The target is a SnoaL-like domain-containing protein from Actinomycetota, possibly represented here by a single domain. Its binding site is a largely hydrophobic stretch of β-strands bordered by loops that carry charged residues.

Target sequence: MTEYEKALRPEDITRLFVERSNAGDAAGVAALYEEDAVLAYPPGRRTVGREAIRALWEKVLANAPTFRPETPLPTLISGDLALTSTPPSDGAGARAQVARRQPDGSWLRVLDQPEFVTPTD

The starting design is a 66-residue minibinder: SDDDAEDAAALAKIDAIEEELEEAMEEEFEYYREREPGEEVEELERNHRENRKAVREVFRLFRRAV

Co-folded model of the target and the binder:
């Protein structure tokens, strides 16, 4: 029934990801990804495809702490692709994604690396 | 194995996306370089180099995580 808000800009995906994660809405999180997107999570593994990402996030959100809003670095957009990233913070590494412009003008993630610079002991 | 084939497919997708982005960036750069006043061309060229470097660095990291 309720349609998900579409990301009108690539950086809207980051905001929507946090909002939907905090709402416990794994389906809404997965809806931010293309059907065949690649998520580099959990560490050392890949989760490929929207359905697999949904299933993963159902497990993550069952025990997840509150996600905080992030201030992304400037988005690089060229053609129908955008590179979005967030600097390292709070002991976590930098995060980066590629989004692709859809035929309706909205944006979805095609690549996602949530911890591509992992803190070491 | 199936895991090896999936890894290779993911790496190939990462490569294709980087190529697509870099080609779009180069086309956009050439378009503006031909049309900008000379004094602004140096800034355009510097930004293009910095953006290309950033893209290559990030995509190297995408490959390590996948």
């Amino acid at each position: 029934m309720t349609e998900y808000e579409k990301a009108l800009r690539p950086e809207d995906i980051t905001r929507l990801f946090v909002e939907r994660s905090n709402a416990g809405d794994a389906a809404g999180v997965a809806a931010l990804y293309e059907e065949d997107a690649v998520l580099a999570y959990p560490p050392g593994r890949r989760t490929v495809g929207r359905e697999a990402i949904r299933a993963l996030w159902e497990k993550v959100l069952a025990n997840a702490p509150t996600f905080r809003p992030e201030t992304p670095l400037p988005t690089l957009i060229s053609g129908d692709l955008a590179l979005t990233s967030t600097p390292p913070s709070d002991g976590a590494g930098a995060r980066a994604q590629v989004a692709r412009r859809q035929p309706d003008g909205s944006w979805l993630r095609v690549l996602d690396q949530p911890e591509f610079v992992t803190p070491t002991d | 194995s199936d895991d090896d084939a999936e890894d290779a497919a993911a790496l190939a997708k990462i490569d294709a996306i980087e190529e697509e982005l870099e080609e779009a960036m180069e086309e956009e750069f050439e378009y503006y370089r031909e049309r900008e006043p000379g004094e602004e061309v140096e800034e355009l060229e510097r930004n293009h180099r910095e953006n290309r470097k950033a893209v290559r660095e990030v995509f190297r990291l995408f490959r390590r995580a996948v």

Binder helix 1 runs from target Arg46 and Asp36 across the strands to target Ser78, while helix 2 lies over target Leu76, Leu83 and Val98. All structures and binding outcomes here are computed, with no experimental measurement behind them. Residues belong to the binder unless marked as the target's.

The first mutant, Lys13Val with Asn51Met, is predicted to diminish binding sharply relative to the start. Lys13 forms a salt bridge and a backbone hydrogen bond with target Asp36, which valine cannot reproduce, and Asn51 rests on target Leu76. The mutant cannot be placed reliably, and either mutation could be responsible.

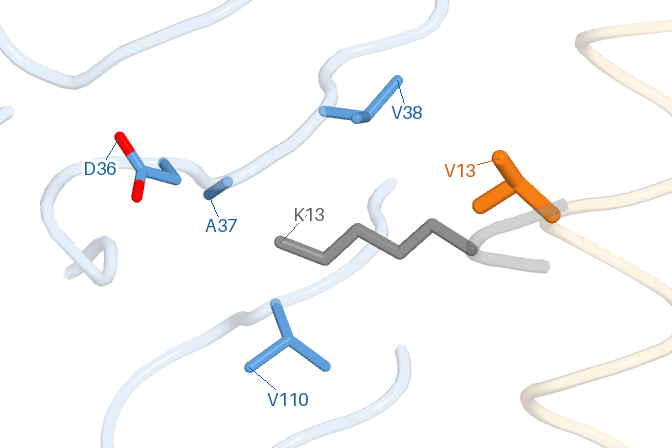
Lys13Val near target Asp36 and Val38, with the old side chain gray, the new one orange and target residues blue. These views use one predicted model apiece and draw its polar contacts as dashes; only those that persist from model to model count as bonds in the text.

Ala10Ile with Ile17Leu is predicted to boost binding and becomes the running best. Ala10 only grazes target Arg46, whereas isoleucine packs against it and target Val38. Leu17 keeps target Val110 and Leu111 and adds target Leu81, and nearby Leu21 also extends its contacts. Fuller hydrophobic packing along helix 1 plausibly outweighs the lost salt bridge from Glu20 to target Arg100.

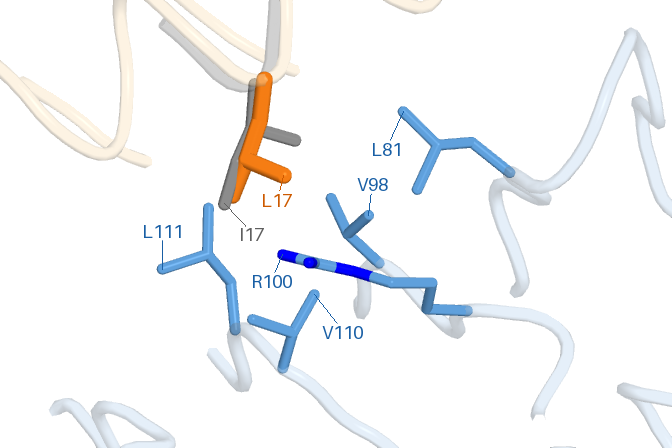
Ile17Leu among target Leu81, Val110 and Leu111.

Adding Leu21Phe and Phe59Tyr greatly diminishes predicted binding. Phe21 keeps leucine's contacts and reaches target Ala82, but Ala24 and Glu28 lose their hydrogen bonds to target Ser78. Tyr59 still meets target Leu83 and Val98, a nonpolar setting that may suit its hydroxyl poorly.

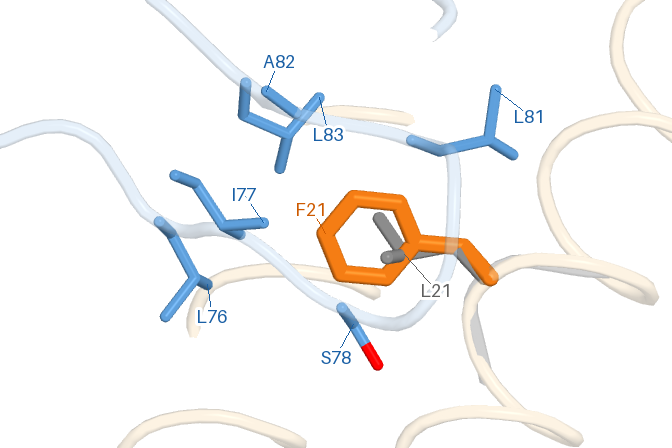
Leu21Phe beside target Leu76, Ser78, Leu81 and Ala82.

Paired instead with Ile10Ala, Leu21Phe is predicted to diminish binding, though less severely. The ring again adds target Ala82, while alanine gives up the packing on target Val38 and Arg46. That loss is a plausible cause, although the two mutations are not separated.

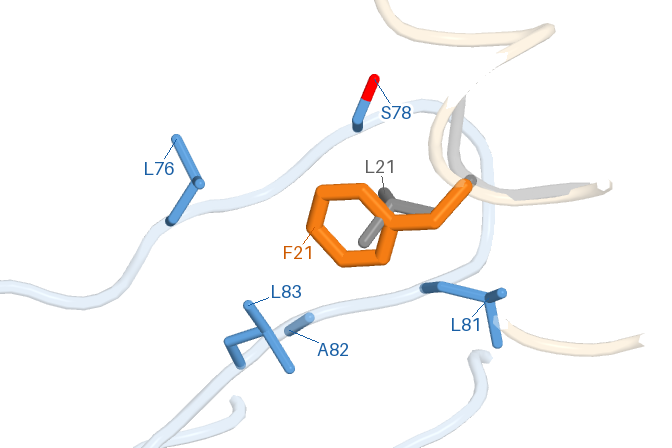
Leu21Phe with target Leu81, Ala82 and Leu83.

The triple mutant Leu21Val, Glu28Ile and Phe59Tyr is expected to diminish binding heavily. No dependable bound structure emerges. Valine may fall short of the target leucines that Leu21 covers, isoleucine cannot supply Glu28's hydrogen bond to target Ser78, and tyrosine again adds polarity to a hydrophobic contact.

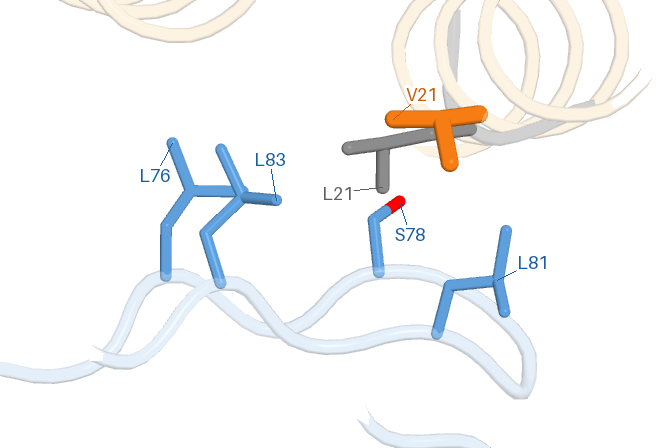
Leu21Val, laid onto the earlier design's pose, near target Leu76, Leu81 and Leu83.

Predicted binding also diminishes sharply with Asp7Glu and Phe62Val. In the running best, Asp7 pairs with target Arg46, and Phe62 of helix 2 spans target Ala96, Gln97, Val98, Leu111 and Gln113. Glutamate preserves the charge, so removing the ring seems the likelier cause, though the mutant's position on the target is uncertain.

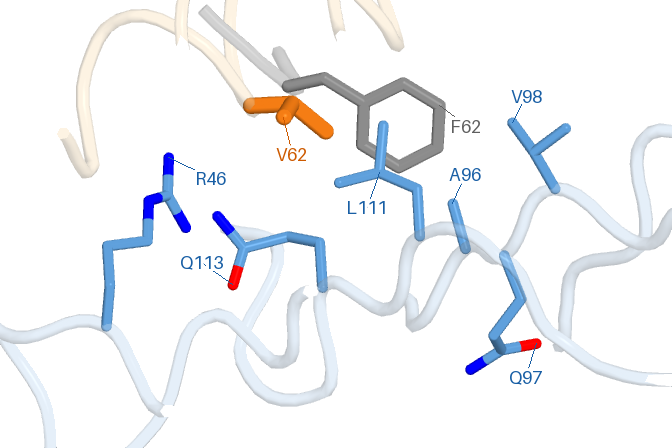
Phe62Val with target Ala96, Val98, Leu111 and Gln113.

Leu21Tyr with Phe62Ile is predicted to diminish binding by a wide margin. Tyr21 hydrogen-bonds to the backbone of target Leu76, but Ala24, Met25 and Glu28 all lose their bonds to target Ser78. Ile62 only skims target Val98, Leu111 and Gln113, suggesting that hydrophobicity cannot replace the ring's reach.

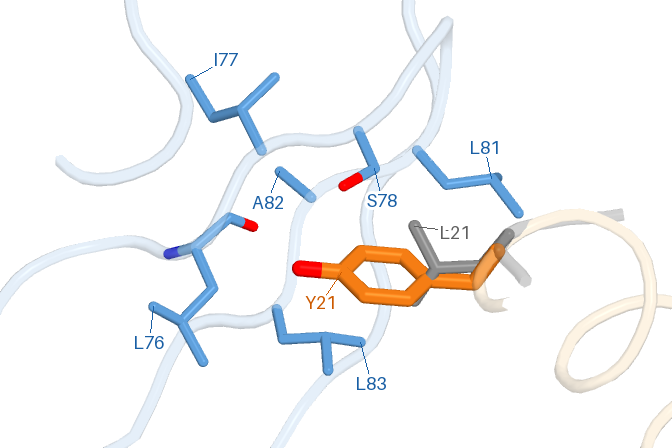
Leu21Tyr beside target Leu76, Ile77 and Ser78.

Glu20Arg, Glu57Phe and Ala65Ser together leave predicted binding about unchanged and are not kept. Arg20 stays on target Leu81 and adds a salt bridge to target Asp80, Ser65 turns a faint contact with target Gln113 into a hydrogen bond, and position 57 has no stable partner before or after. These polar gains may be offset as Leu21 and Phe59 leave target Leu83.

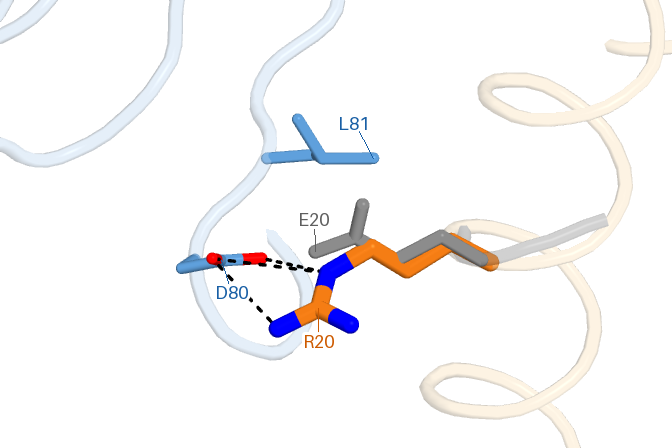
Glu20Arg next to target Asp80 and Leu81.

Combining Asp3Trp, Leu17Phe and Phe62Leu is predicted to diminish binding strongly. The complex is too uncertain to assign new contacts. Asp3 lies at the fringe, by target Arg46, so likelier causes are crowding where Leu17 fits among target Leu81, Val110 and Leu111, or the missing ring at position 62.

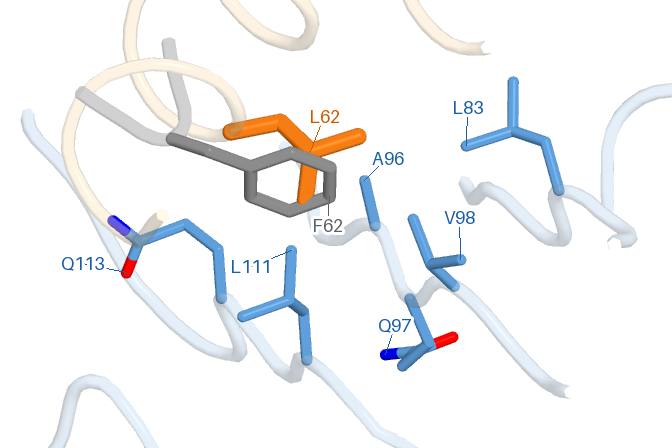
Phe62Leu with target Leu83, Val98 and Leu111.

Met25Leu with Ala65Lys makes little difference to predicted binding, and the running best stands. Leucine reproduces methionine's contacts with target Leu76 and Ser78. Lys65 brushes the target's Gly44 to Arg46 loop in place of target Gln113, and Asp7 loses its salt bridge at no evident net cost.

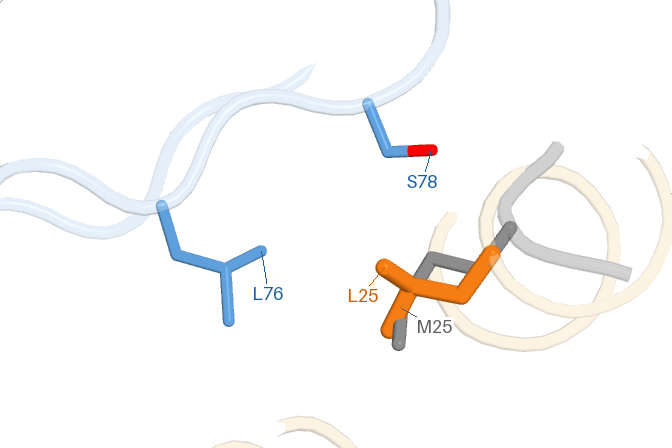
Met25Leu against target Leu76 and Ser78.

Glu57Phe, Val58Ala and Leu61Gly are together predicted to boost binding, and all three are carried forward. Phe57 packs against target Pro119, where glutamate has no lasting contact. Ala58 retains target Leu83, Gly61 comes just within reach of target Gln113, Val117 and Pro119, and Phe62 gains target Leu83. Smaller side chains may let helix 2 settle closer, which would explain why Phe57 finds a partner here but not in its earlier mutant. No single mutation can be credited.

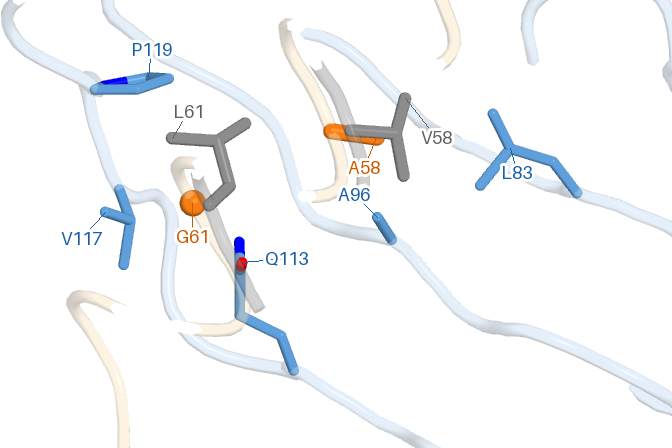
Val58Ala and Leu61Gly near target Leu83, Gln113, Val117 and Pro119.

Against this new running best, Asp7Ala with Ala65Ser is predicted to be roughly neutral and is not adopted. Alanine forfeits the salt bridge to target Arg46, but Asp3 takes it over, which probably compensates. Ser65 touches target Gln113 more lightly than alanine does.

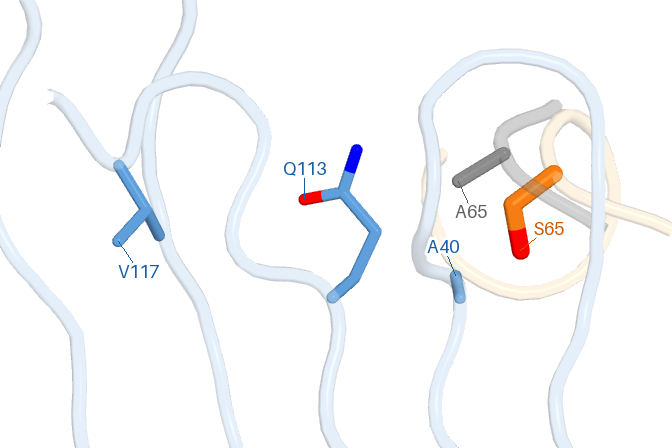
Ala65Ser near target Ala40, Gln113 and Val117.

Ile14Val with Val55Glu is expected to diminish binding severely. Ile14 sits on target Leu111 and Val55 on target Leu76, so the mutant shortens one hydrophobic contact and puts a charge at another. Burying a carboxylate is probably costly, but no reliable structure is available to show this.

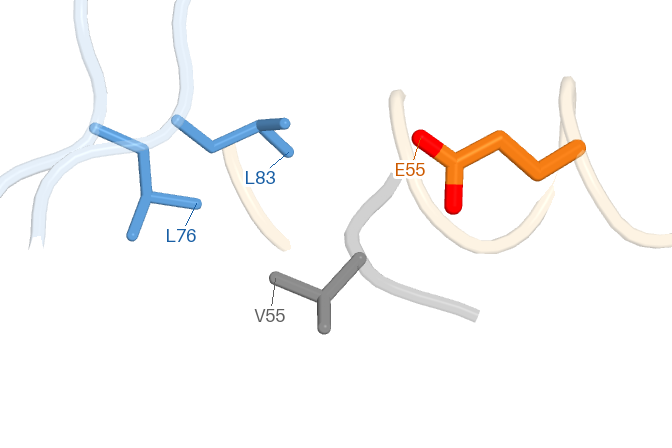
Val55Glu, superimposed on the earlier design's pose, by target Leu76 and Leu83.

With Ile10Val and Phe62Lys, predicted binding diminishes steeply. The bound arrangement is unresolved. Valine may weaken the packing on target Val38 and Arg46, while lysine would bring a flexible, charged chain onto the mostly nonpolar patch that Phe62 covers.

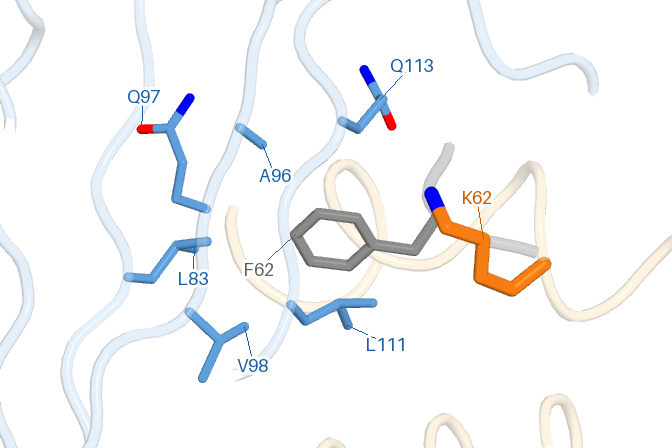
Phe62Lys, laid onto the earlier design's pose, among target Leu83, Val98 and Leu111.

The double mutant Phe57Leu and Phe62Leu is predicted to diminish binding greatly. Leu57 no longer holds target Pro119. Leu62 keeps target Leu111 and Gln113 but loses target Leu83, Ala96, Gln97 and Val98, along with the backbone hydrogen bond to target Gln113. Leucine appears too small to bridge these strands.

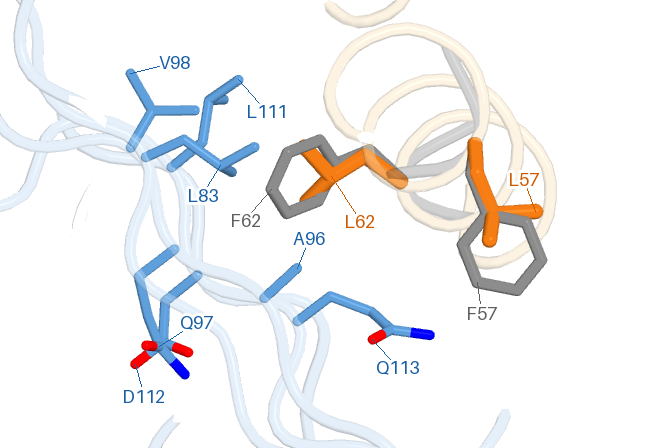
Phe62Leu and Phe57Leu with target Leu83, Val98, Leu111 and Gln113.

Tyr32Asp, Ala54Leu and Ala65Ser bring no appreciable change in predicted binding, so the running best remains. Position 32 stays off the interface, and Ser65 loosens the contact with target Gln113. Leu54 firms up a marginal contact with target Leu83, a gain perhaps cancelled as Val55 leaves target Leu76 and Phe57 leaves target Pro119.

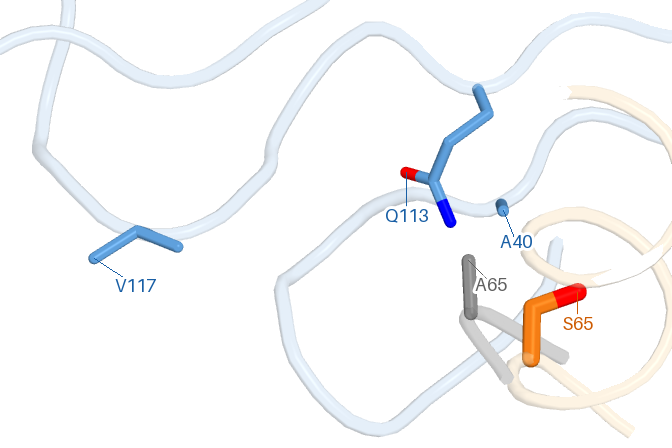
Ala65Ser alongside target Ala40, Gln113 and Val117.

Introducing Phe57Asp, Phe59Arg and Arg64Val is predicted to diminish binding drastically. Charges replace the rings resting on target Pro119 and Val98, and valine replaces an arginine that lies on target Val117 and hydrogen-bonds to the backbone of target Thr118. Any of these could contribute, and the mutant has no well-defined placement.

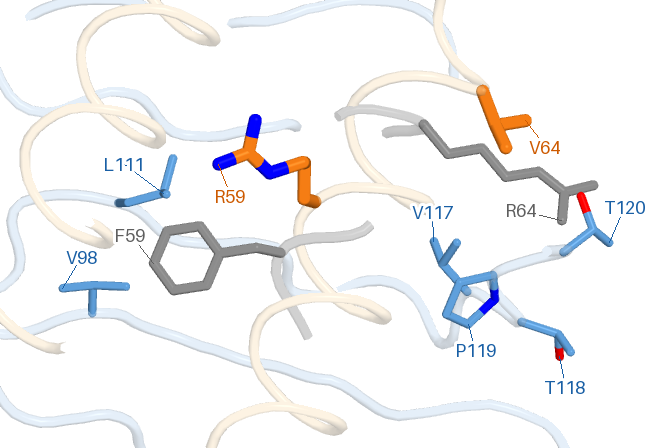
Arg64Val and Phe59Arg, overlaid on the earlier design's pose, with target Val98, Val117 and Thr118.

Predicted binding holds about level with Asp7Ala, Leu21Phe and Ala65Ser, which are not retained. Asp3 again takes over the salt bridge to target Arg46. Phe21 adds target Leu76, Ala82 and Leu83 to leucine's contacts, while Met25 and Val55 lose target Leu76. Since the other two mutations are neutral as a pair, phenylalanine appears tolerated here. Its earlier setbacks may therefore stem from Phe59Tyr and Ile10Ala, although helix 2 differs in those mutants.

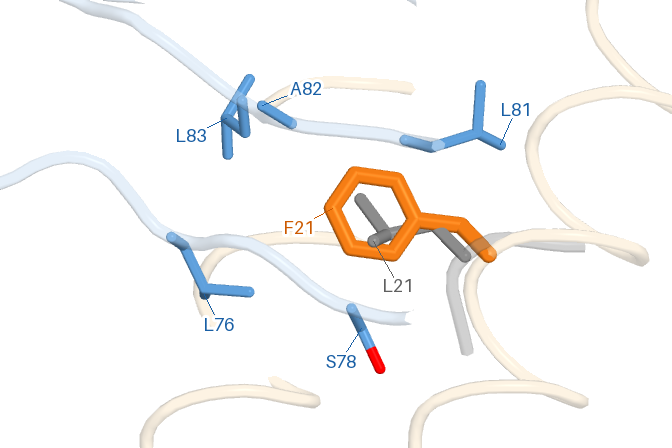
Leu21Phe among target Leu76, Ser78, Ala82 and Leu83.

The best design overall carries Ala10Ile, Ile17Leu, Glu57Phe, Val58Ala and Leu61Gly. Together they are predicted to boost binding greatly over the start, with a confidently modelled interface.

Final sequence: SDDDAEDAAILAKIDALEEELEEAMEEEFEYYREREPGEEVEELERNHRENRKAVRFAFRGFRRAV

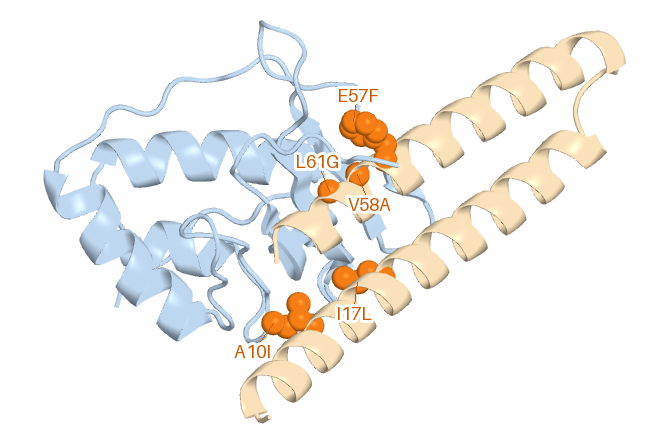
The final complex, with the target pale blue, the binder pale orange and side chains that differ from the start as orange spheres.

For this target, the predictions favor hydrophobic coverage of the strands by both helices. The clearest preference is phenylalanine at position 62, over target Ala96, Val98 and Leu111: every mutant replacing it fares far worse, although each carries other mutations too. On helix 1, the favored pattern is Ile10 against target Val38 and Arg46, Ile14 and Leu17 on target Leu111, and leucine or phenylalanine at position 21. On helix 2, it is nonpolar Val55 and Phe59, with small residues at 58 and 61 accompanying Phe57 on target Pro119.

Around this core, the favored designs keep Lys13 by target Asp36, hydrogen bonds to target Ser78, Arg64 by target Thr118 and an acidic residue near target Arg46, while positions 20, 25 and 65 tolerate the substitutions tried. The predictions argue against shrinking the ring at 62, placing charges or hydroxyls on the hydrophobic contacts at 55 and 59, and adding bulk at the expense of the hydrogen bonds to target Ser78.